The starting design is an 84-residue minibinder that lays its second helix along the target, with its first and third helices adding contacts. The target is an archaeal co-chaperone DjlA N-terminal domain-containing protein.

Target sequence: MLPDTLMDMQPEECIAYAEIMAAVATCDGKFTQEEMSAYEARTSSLLVQPYVRERLQGMMDETIDLDSYLKTLSSHGLKLVLRDAILMAACDGRYVDEELKIIGRIASAAGVDEGTLNQLYNWVLEGWAWHHRGHQMLGLEHAQISTQ

Starting design: SSAELLQFLIDVTKEVLDQLKNNRFSMEELHEAEKLLIALLALFLRKLEKAKDISEEEKEEYNAEFMTTLKEAMRAIQEGRRNN

Predicted complex (target, then binder):
Amino acid sequence: MLPDTLMDMQPEECIAYAEIMAAVATCDGKFTQEEMSAYEARTSSLLVQPYVRERLQGMMDETIDLDSYLKTLSSHGLKLVLRDAILMAACDGRYVDEELKIIGRIASAAGVDEGTLNQLYNWVLEGWAWHHRGHQMLGLEHAQISTQ
Amino acid sequence: SSAELLQFLIDVTKEVLDQLKNNRFSMEELHEAEKLLIALLALFLRKLEKAKDISEEEKEEYNAEFMTTLKEAMRAIQEGRRNN
């Protein structure tokens, strides 16, 4: 996935890949003061201290041009970032509309039509279901939940 | 300086890794941690490319340390997901 994808890319493509993935992760490729504050106030307070968050926000005031990064990638690179973005966006079995909009732009740049894109979304969900079934066959589900 | 910025990003990533190893996180919290790590990657590569006050050899050393830390953090997220 992400580390392995970077090994197969030219340095310029690596930056474009990372920026596009960040755009999906933050829903616009920006670490704006608003997004960092909401993000960190609830979930990542245990991960990153407030003074670190403030410094990161100051470093991320740059506006990214998503279309410019999409043009930097080869056809192969675009398909790799599309795959990895879909995997990241559906990692908990949910879809976020803002993430889907950015993923749609990636798919358009890669020449991937809406039908194929829907098949890719289903492919990820089937992968989660496949993993769950395998664990269920061996009783390797969340053990604490099973005993309760 | 570029060295200070790059080291700061490495140190933040190491702090995230340490928290992932020492705490149990929900699926939602692990998803948010993944997003943060990806944002750190993008910012690190941006700053690494623009660094002009350090040598190419120094850049490779910073890059190796960051990528090793990132890989370990992503593995910790995968382990956390398996435990949910």
């Amino acid at each position: 996935m992400l580390p392995d994808t970077l090994m197969d890319m030219q340095p310029e493509e690596c930056i474009a890949y990372a920026e596009i993935m960040a755009a999906v992760a933050t829903c616009d490729g920006k670490f704006t003061q608003e997004e960092m504050s909401a993000y960190e106030a609830r979930t990542s307070s245990l991960l990153v201290q407030p003074y670190v968050r403030e410094r990161l926000q100051g470093m991320m005031d740059e506006t990214i041009d998503l279309d410019s990064y999409l043009k930097t990638l080869s056809s192969h690179g675009l398909k790799l970032v599309l795959r990895d973005a879909i995997l990241m966006a559906a990692c908990d079995g949910r879809y976020v509309d803002e993430e889907l909009k950015i993923i749609g732009r990636i798919a358009s740049a890669a020449g991937v039509d809406e039908g194929t894109l829907n098949q890719l979304y289903n492919w990820v969900l089937e992968g989660w279901a496949w993993h769950h079934r395998g664990h269920q066959m061996l009783g390797l589900e969340h053990a604490q939940i099973s005993t309760q | 300086s570029s060295a200070e910025l790059l080291q700061f990003l490495i140190d933040v990533t190491k702090e995230v890794l340490d928290q992932l190893k020492n705490n149990r996180f929900s699926m939602e919290e692990l998803h948010e941690a993944e997003k943060l790590l990806i944002a750190l990657l993008a910012l690190f590569l941006r700053k690494l490319e623009k660094a002009k006050d350090i040598s190419e050899e120094e850049k490779e050393e910073y890059n190796a340390e960051f990528m090793t830390t990132l890989k370990e953090a992503m593995r910790a997220i995968q382990e956390g997901r398996r435990n949910n």

The interface is largely hydrophobic, with salt bridges from the binder's Arg46 and Lys50 to target glutamates. All structures and binding effects described here are computed predictions, not experimental findings. Each round applies one or two swaps to the baseline, the best binder so far.

## Round 1: F25Y/L41E

The binder's loop residue Phe25 rests on target Leu46 and Leu47, and its Leu41, in helix 2, meets target Leu2, Leu6 and Ala18. According to the structural model, F25Y/L41E greatly decreases binding. No reliable pose emerges. Burying a carboxylate among nonpolar side chains is a plausible cause, although neither swap is tested alone.

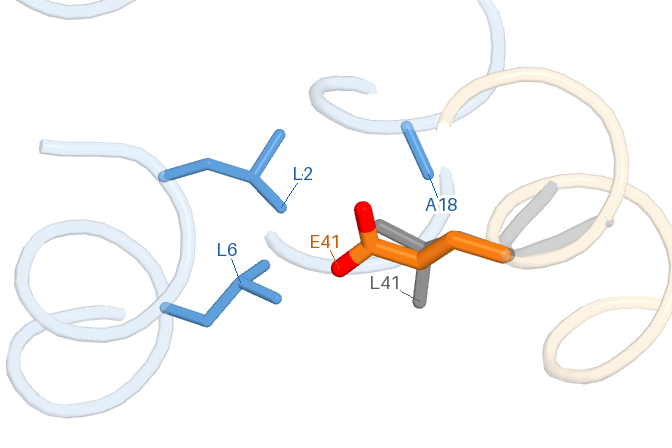
L41E laid onto the earlier design's pose, with the old side chain gray, the new one orange, and target Leu2, Leu6 and Ala18 blue. These views use one predicted model apiece and draw its polar contacts as dashes; the description keeps to bonds found in a majority of the models.

## Round 2: E34D

Binder Glu34, in helix 2, grazes target Met88 and Cys91. The predicted result of E34D is poorer binding. Aspartate holds no steady contact, and binder Phe8 loses target Val52 and Met59. The shorter side chain may lack the necessary reach.

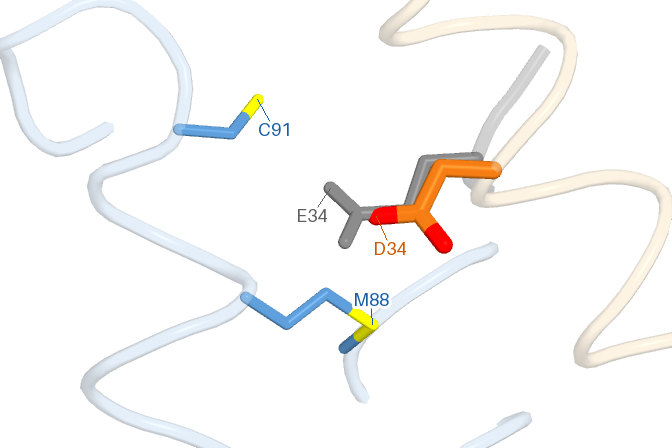
E34D beside target Met88 and Cys91.

## Round 3: E15L

In helix 1, binder Glu15 brushes target Leu47 and Gln49. In the E15L variant, predicted recognition of the target roughly equals the baseline's. Leucine finds no lasting partner and some packing elsewhere lapses, so the added hydrophobicity seems to go unused. The baseline stands.

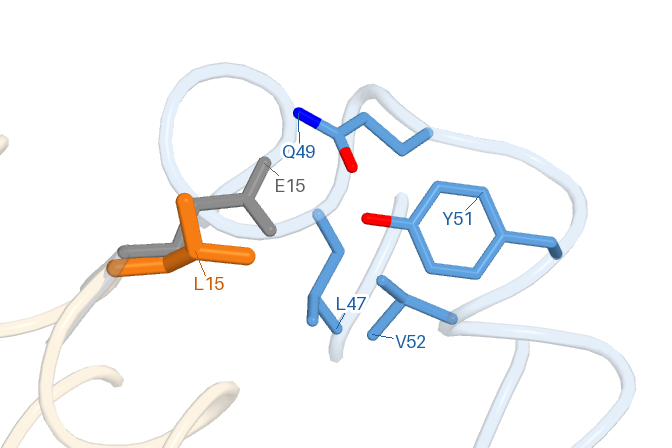
E15L with target Leu47, Gln49, Tyr51 and Val52.

## Round 4: F8Y/E32K

Binder Phe8, in helix 1, lies against target Val52, Arg55 and Met59, while binder Glu32, in helix 2, contacts target Tyr39 and Thr43. With F8Y/E32K, affinity will probably fall sharply. The binder cannot be placed with confidence, which could reflect the added hydroxyl, the reversed charge or both.

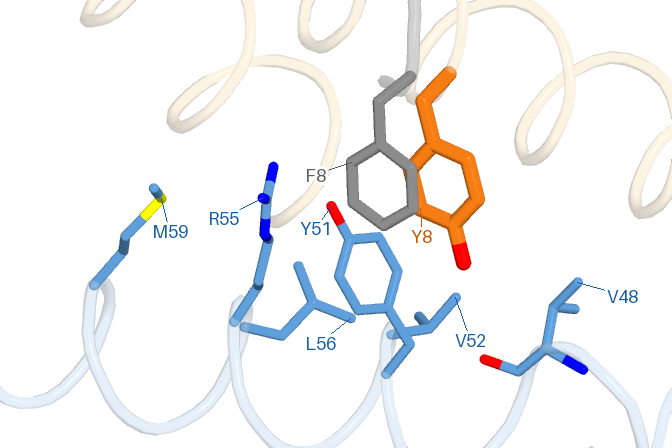
F8Y among target residues including Val52, Arg55 and Met59.

## Round 5: L36W/A42Y

In the binder's helix 2, Leu36 skims target Tyr39 and Val48, and Ala42 sits against target Ala18 and Glu19. The predictions make L36W/A42Y a loss for binding. Tryptophan reaches target Val48, Arg53 and Leu56, while tyrosine meets target Glu19, Ala22 and Ile64 and hydrogen-bonds to the Glu62 backbone. Binder Glu49 leaves target Ile15, suggesting that the extra bulk disturbs the helix's seating.

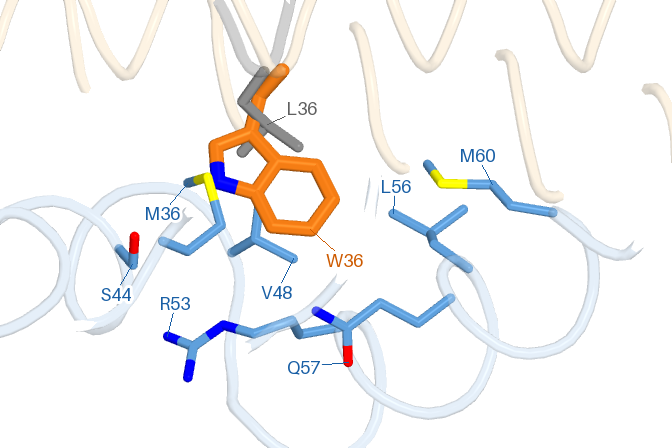
L36W with target residues including Val48, Arg53 and Leu56.

## Round 6: E32I/L45V

Binder Glu32 contacts target Tyr39 and Thr43, and Leu45, further along the same helix, covers target Cys14 and Ile15. According to the model, E32I/L45V decreases binding. The pose shifts, with isoleucine keeping only target Tyr39 and valine only target Ile15. These β-branched replacements may span their sites less well.

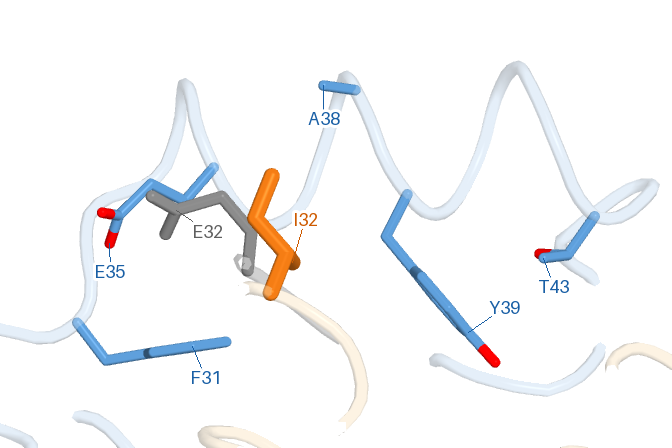
E32I near target residues including Tyr39 and Thr43.

## Round 7: L40I/R46K

In the binder's helix 2, Leu40 leans on target Leu56, and Arg46 forms salt bridges with target Glu19 and Glu62. The computed verdict on L40I/R46K is improved binding, and both swaps enter the baseline. Lysine keeps both bridges, while isoleucine only grazes target Leu56. These contacts do not explain the gain, and neither swap can be credited alone.

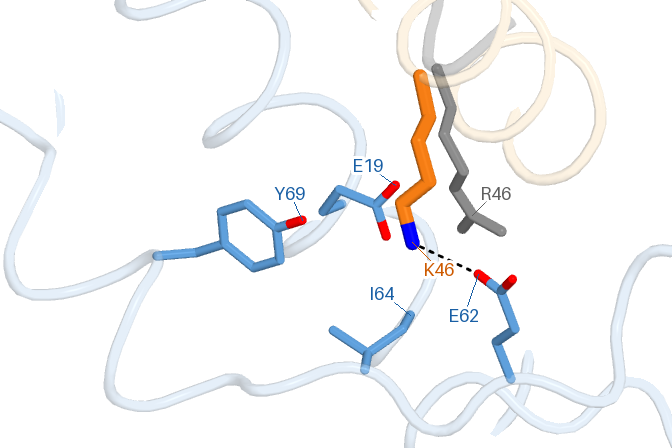
R46K with target Glu19, Glu62, Ile64 and Tyr69.

## Round 8: L45F

Binder Leu45 now rests on target Cys14. In the L45F variant, modelled recognition is about level with the baseline, so leucine stays. The ring adds target Leu6, Ile15 and Ala18, but binder Lys46 loses its bridge to target Glu62, perhaps offsetting the broader packing.

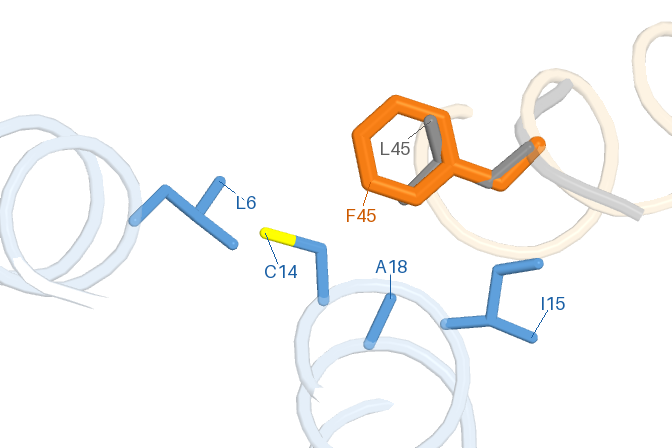
L45F with target Leu6, Cys14, Ile15 and Ala18.

## Round 9: F8I/A42Y

Binder Phe8 spans target Val52, Arg55, Leu56 and Met59, and binder Ala42 faces target Ala18 and Glu19. With F8I/A42Y, affinity is expected to drop steeply. No dependable pose remains. Removing a well-packed ring while crowding a small residue's site may be responsible, in unknown shares.

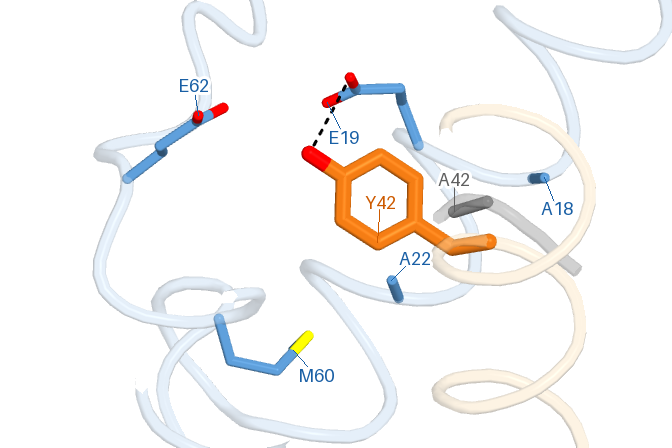
A42Y with target Ala18, Glu19, Ala22, Met60 and Glu62.

## Round 10: L43M

Binder Leu43, in helix 2, nestles against target Met59 and Met60. The predictions make L43M essentially neutral for binding, and it is not kept. Methionine also reaches target Leu56, while binder Lys46 loses its bridge to target Glu19. Either hydrophobic side chain appears adequate.

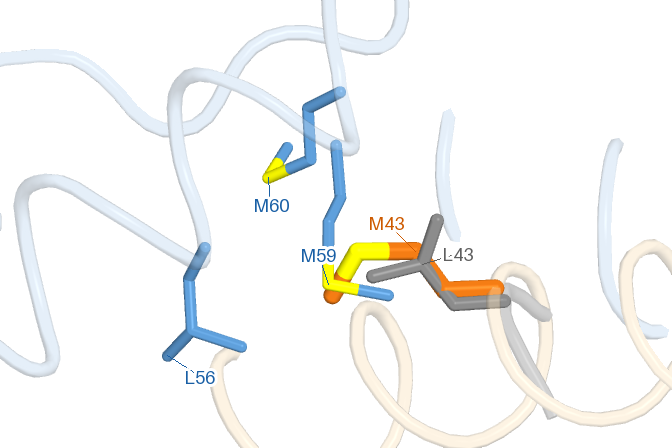
L43M against target Leu56, Met59 and Met60.

## Round 11: L5T

Early in helix 1, binder Leu5 lightly touches target Arg55 and Met59. According to the structural model, L5T increases binding, and it joins the baseline. Threonine settles against target Met59. Binder Glu32 and Lys35 gain bridges to target Lys30 and Asp28 respectively, though binder Lys46 loses target Glu62. The smaller residue may permit a subtly better seating.

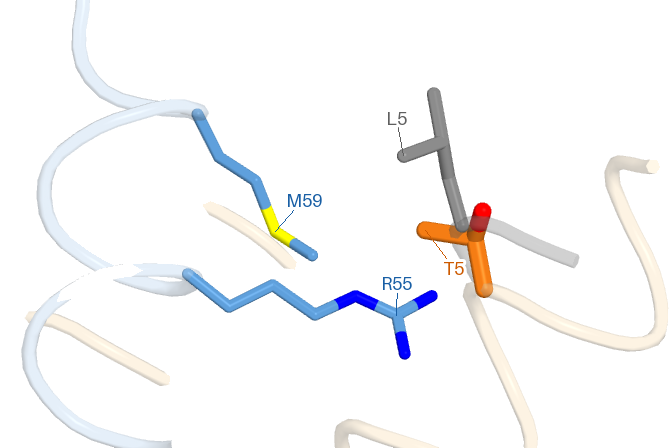
L5T beside target Arg55 and Met59.

## Round 12: F8E

The ring of binder Phe8 covers target Val52, Arg55, Leu56 and Met59. The predicted result of F8E is poorer binding. Glutamate retains only target Arg55, now with a salt bridge, and both bridges gained in round 11 disappear. An ion pair apparently cannot replace the hydrophobic packing.

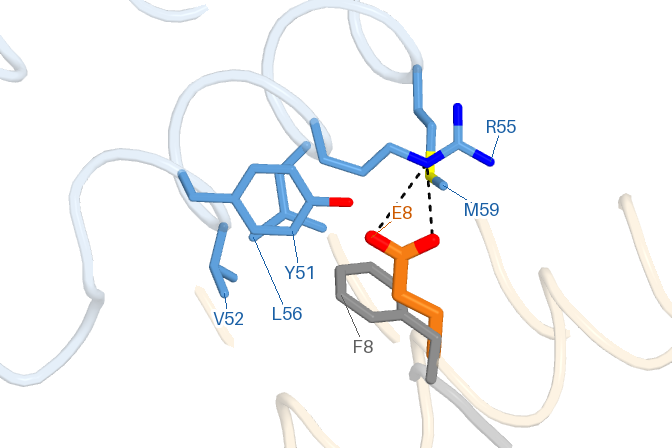
F8E with target Tyr51, Val52, Arg55, Leu56 and Met59.

## Round 13: E34Q

Binder Glu34 now lies against target Met88. In the E34Q variant, predicted recognition is poorer than in the baseline. Glutamine scarcely reaches that methionine, and binder Leu36 loses target Phe31 and Val48. Since aspartate also fares worse, both length and charge may matter, although no salt bridge accounts for this.

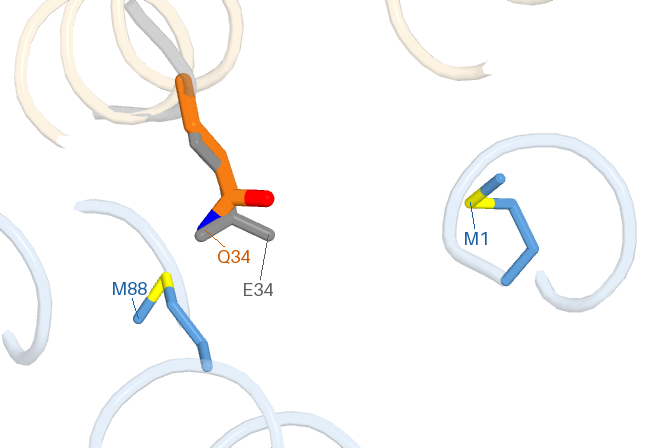
E34Q beside target Met1 and Met88.

## Round 14: A39V

Midway along helix 2, binder Ala39 makes glancing contact with target Ala22, Thr26 and Met60. With A39V, affinity is expected to increase, and the swap is carried forward. Valine presses against target Phe31 and Met60, its two extra methyl groups probably filling spare hydrophobic space.

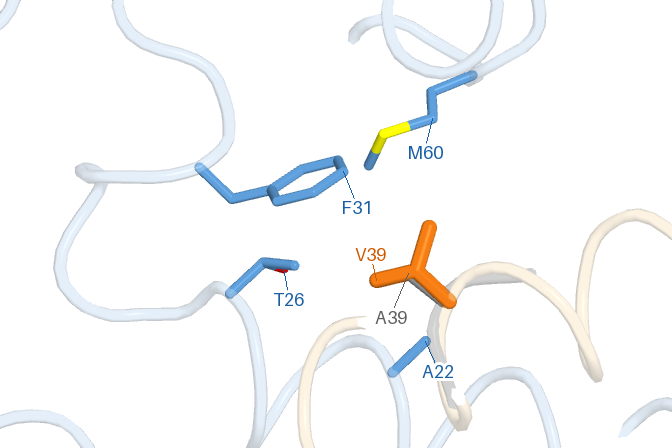
A39V among target Ala22, Thr26, Phe31 and Met60.

## Round 15: R81H

In helix 3, binder Arg81 contacts target Cys91. The model rates R81H about neutral for binding, so arginine stays. Histidine lies against target Trp128 instead, seemingly an even exchange.

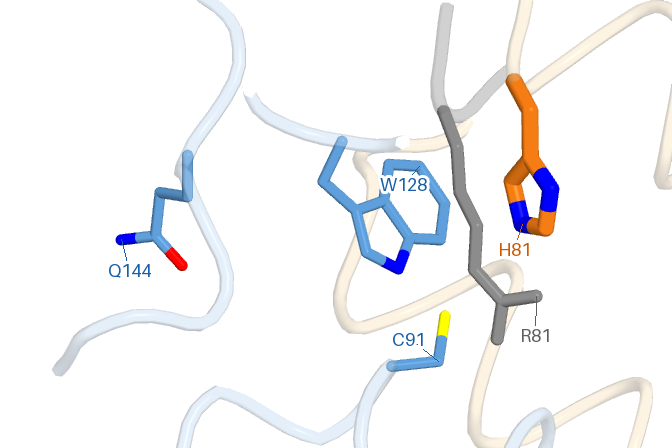
R81H with target Cys91, Trp128 and Gln144.

## Round 16: K71R/R82L

In the binder's helix 3, Lys71 rests on target Pro3, and Arg82 brushes target His131, His135 and His142. According to the model, K71R/R82L leaves binding largely unaffected, and neither swap is kept. The new arginine retains the proline contact and leucine skims the first two histidines, suggesting tolerant positions.

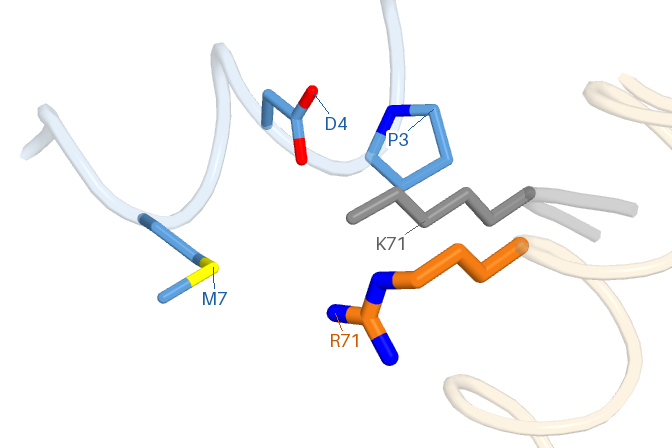
K71R near target Pro3, Asp4 and Met7.

## Round 17: E15I

Binder Glu15 just reaches target Leu47 and Val48. The computed verdict on E15I is little change in binding, and the baseline stands. Isoleucine touches the same pair just as lightly. As with leucine, the position seems too peripheral to reward hydrophobicity.

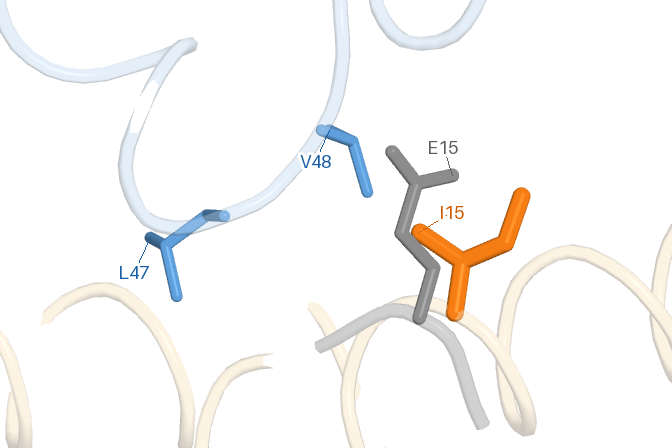
E15I beside target Leu47 and Val48.

## Round 18: K71Q

Binder Lys71 still lies on target Pro3. In the K71Q variant, predicted recognition about matches the baseline, so lysine remains. Glutamine keeps that contact and hydrogen-bonds to target Asp4, a bond that may gain little in competition with water.

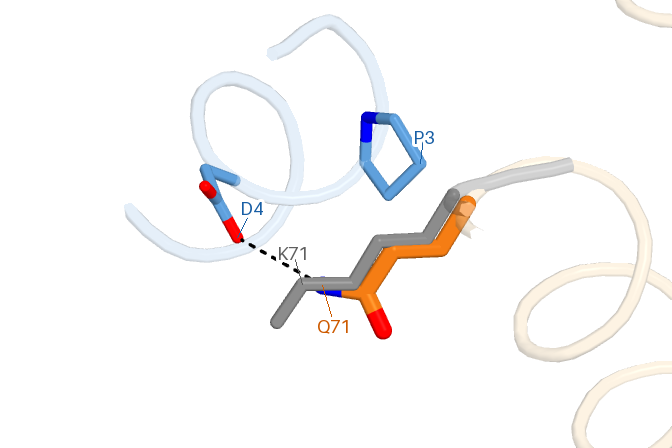
K71Q with target Pro3 and Asp4.

## The resulting design

The best design overall is the round 14 baseline, which carries L5T/A39V/L40I/R46K and is predicted to bind far better than the start.

Final design: SSAETLQFLIDVTKEVLDQLKNNRFSMEELHEAEKLLIVILALFLKKLEKAKDISEEEKEEYNAEFMTTLKEAMRAIQEGRRNN

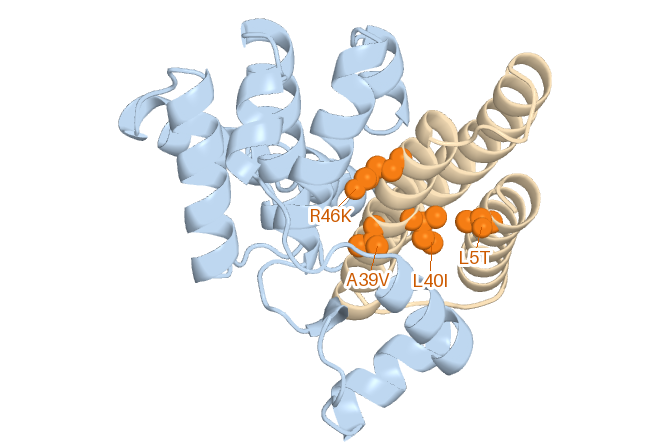
The final complex, target pale blue and binder pale orange, with side chains that differ from the start as orange spheres.

The predictions favor a closely fitted hydrophobic face on the binder's helix 2. Its Ile38 and Leu41 cover target Leu2, Leu6, Ala18, Met21, Ala22 and Met88, while its Val39 and Leu43 engage target Phe31, Met59 and Met60. Positive charges flank this face, with binder Lys35 pairing with target Asp28, and binder Lys46 with target Glu19 and Asp61.

On the binder, the predictions prefer threonine to leucine at position 5 and valine to alanine at 39. They also favor phenylalanine at 8, glutamate at 34, and Ile40 together with Lys46. Positions 15, 71, 81 and 82 tolerate the swaps tried, as do 43 and 45 for methionine and phenylalanine respectively. They disfavor an acid at 8 and a shortened or neutralized acid at 34. On the evidence of paired swaps only, it also seems best to avoid charge at 41, bulky rings at 36 and 42, and replacement of Glu32.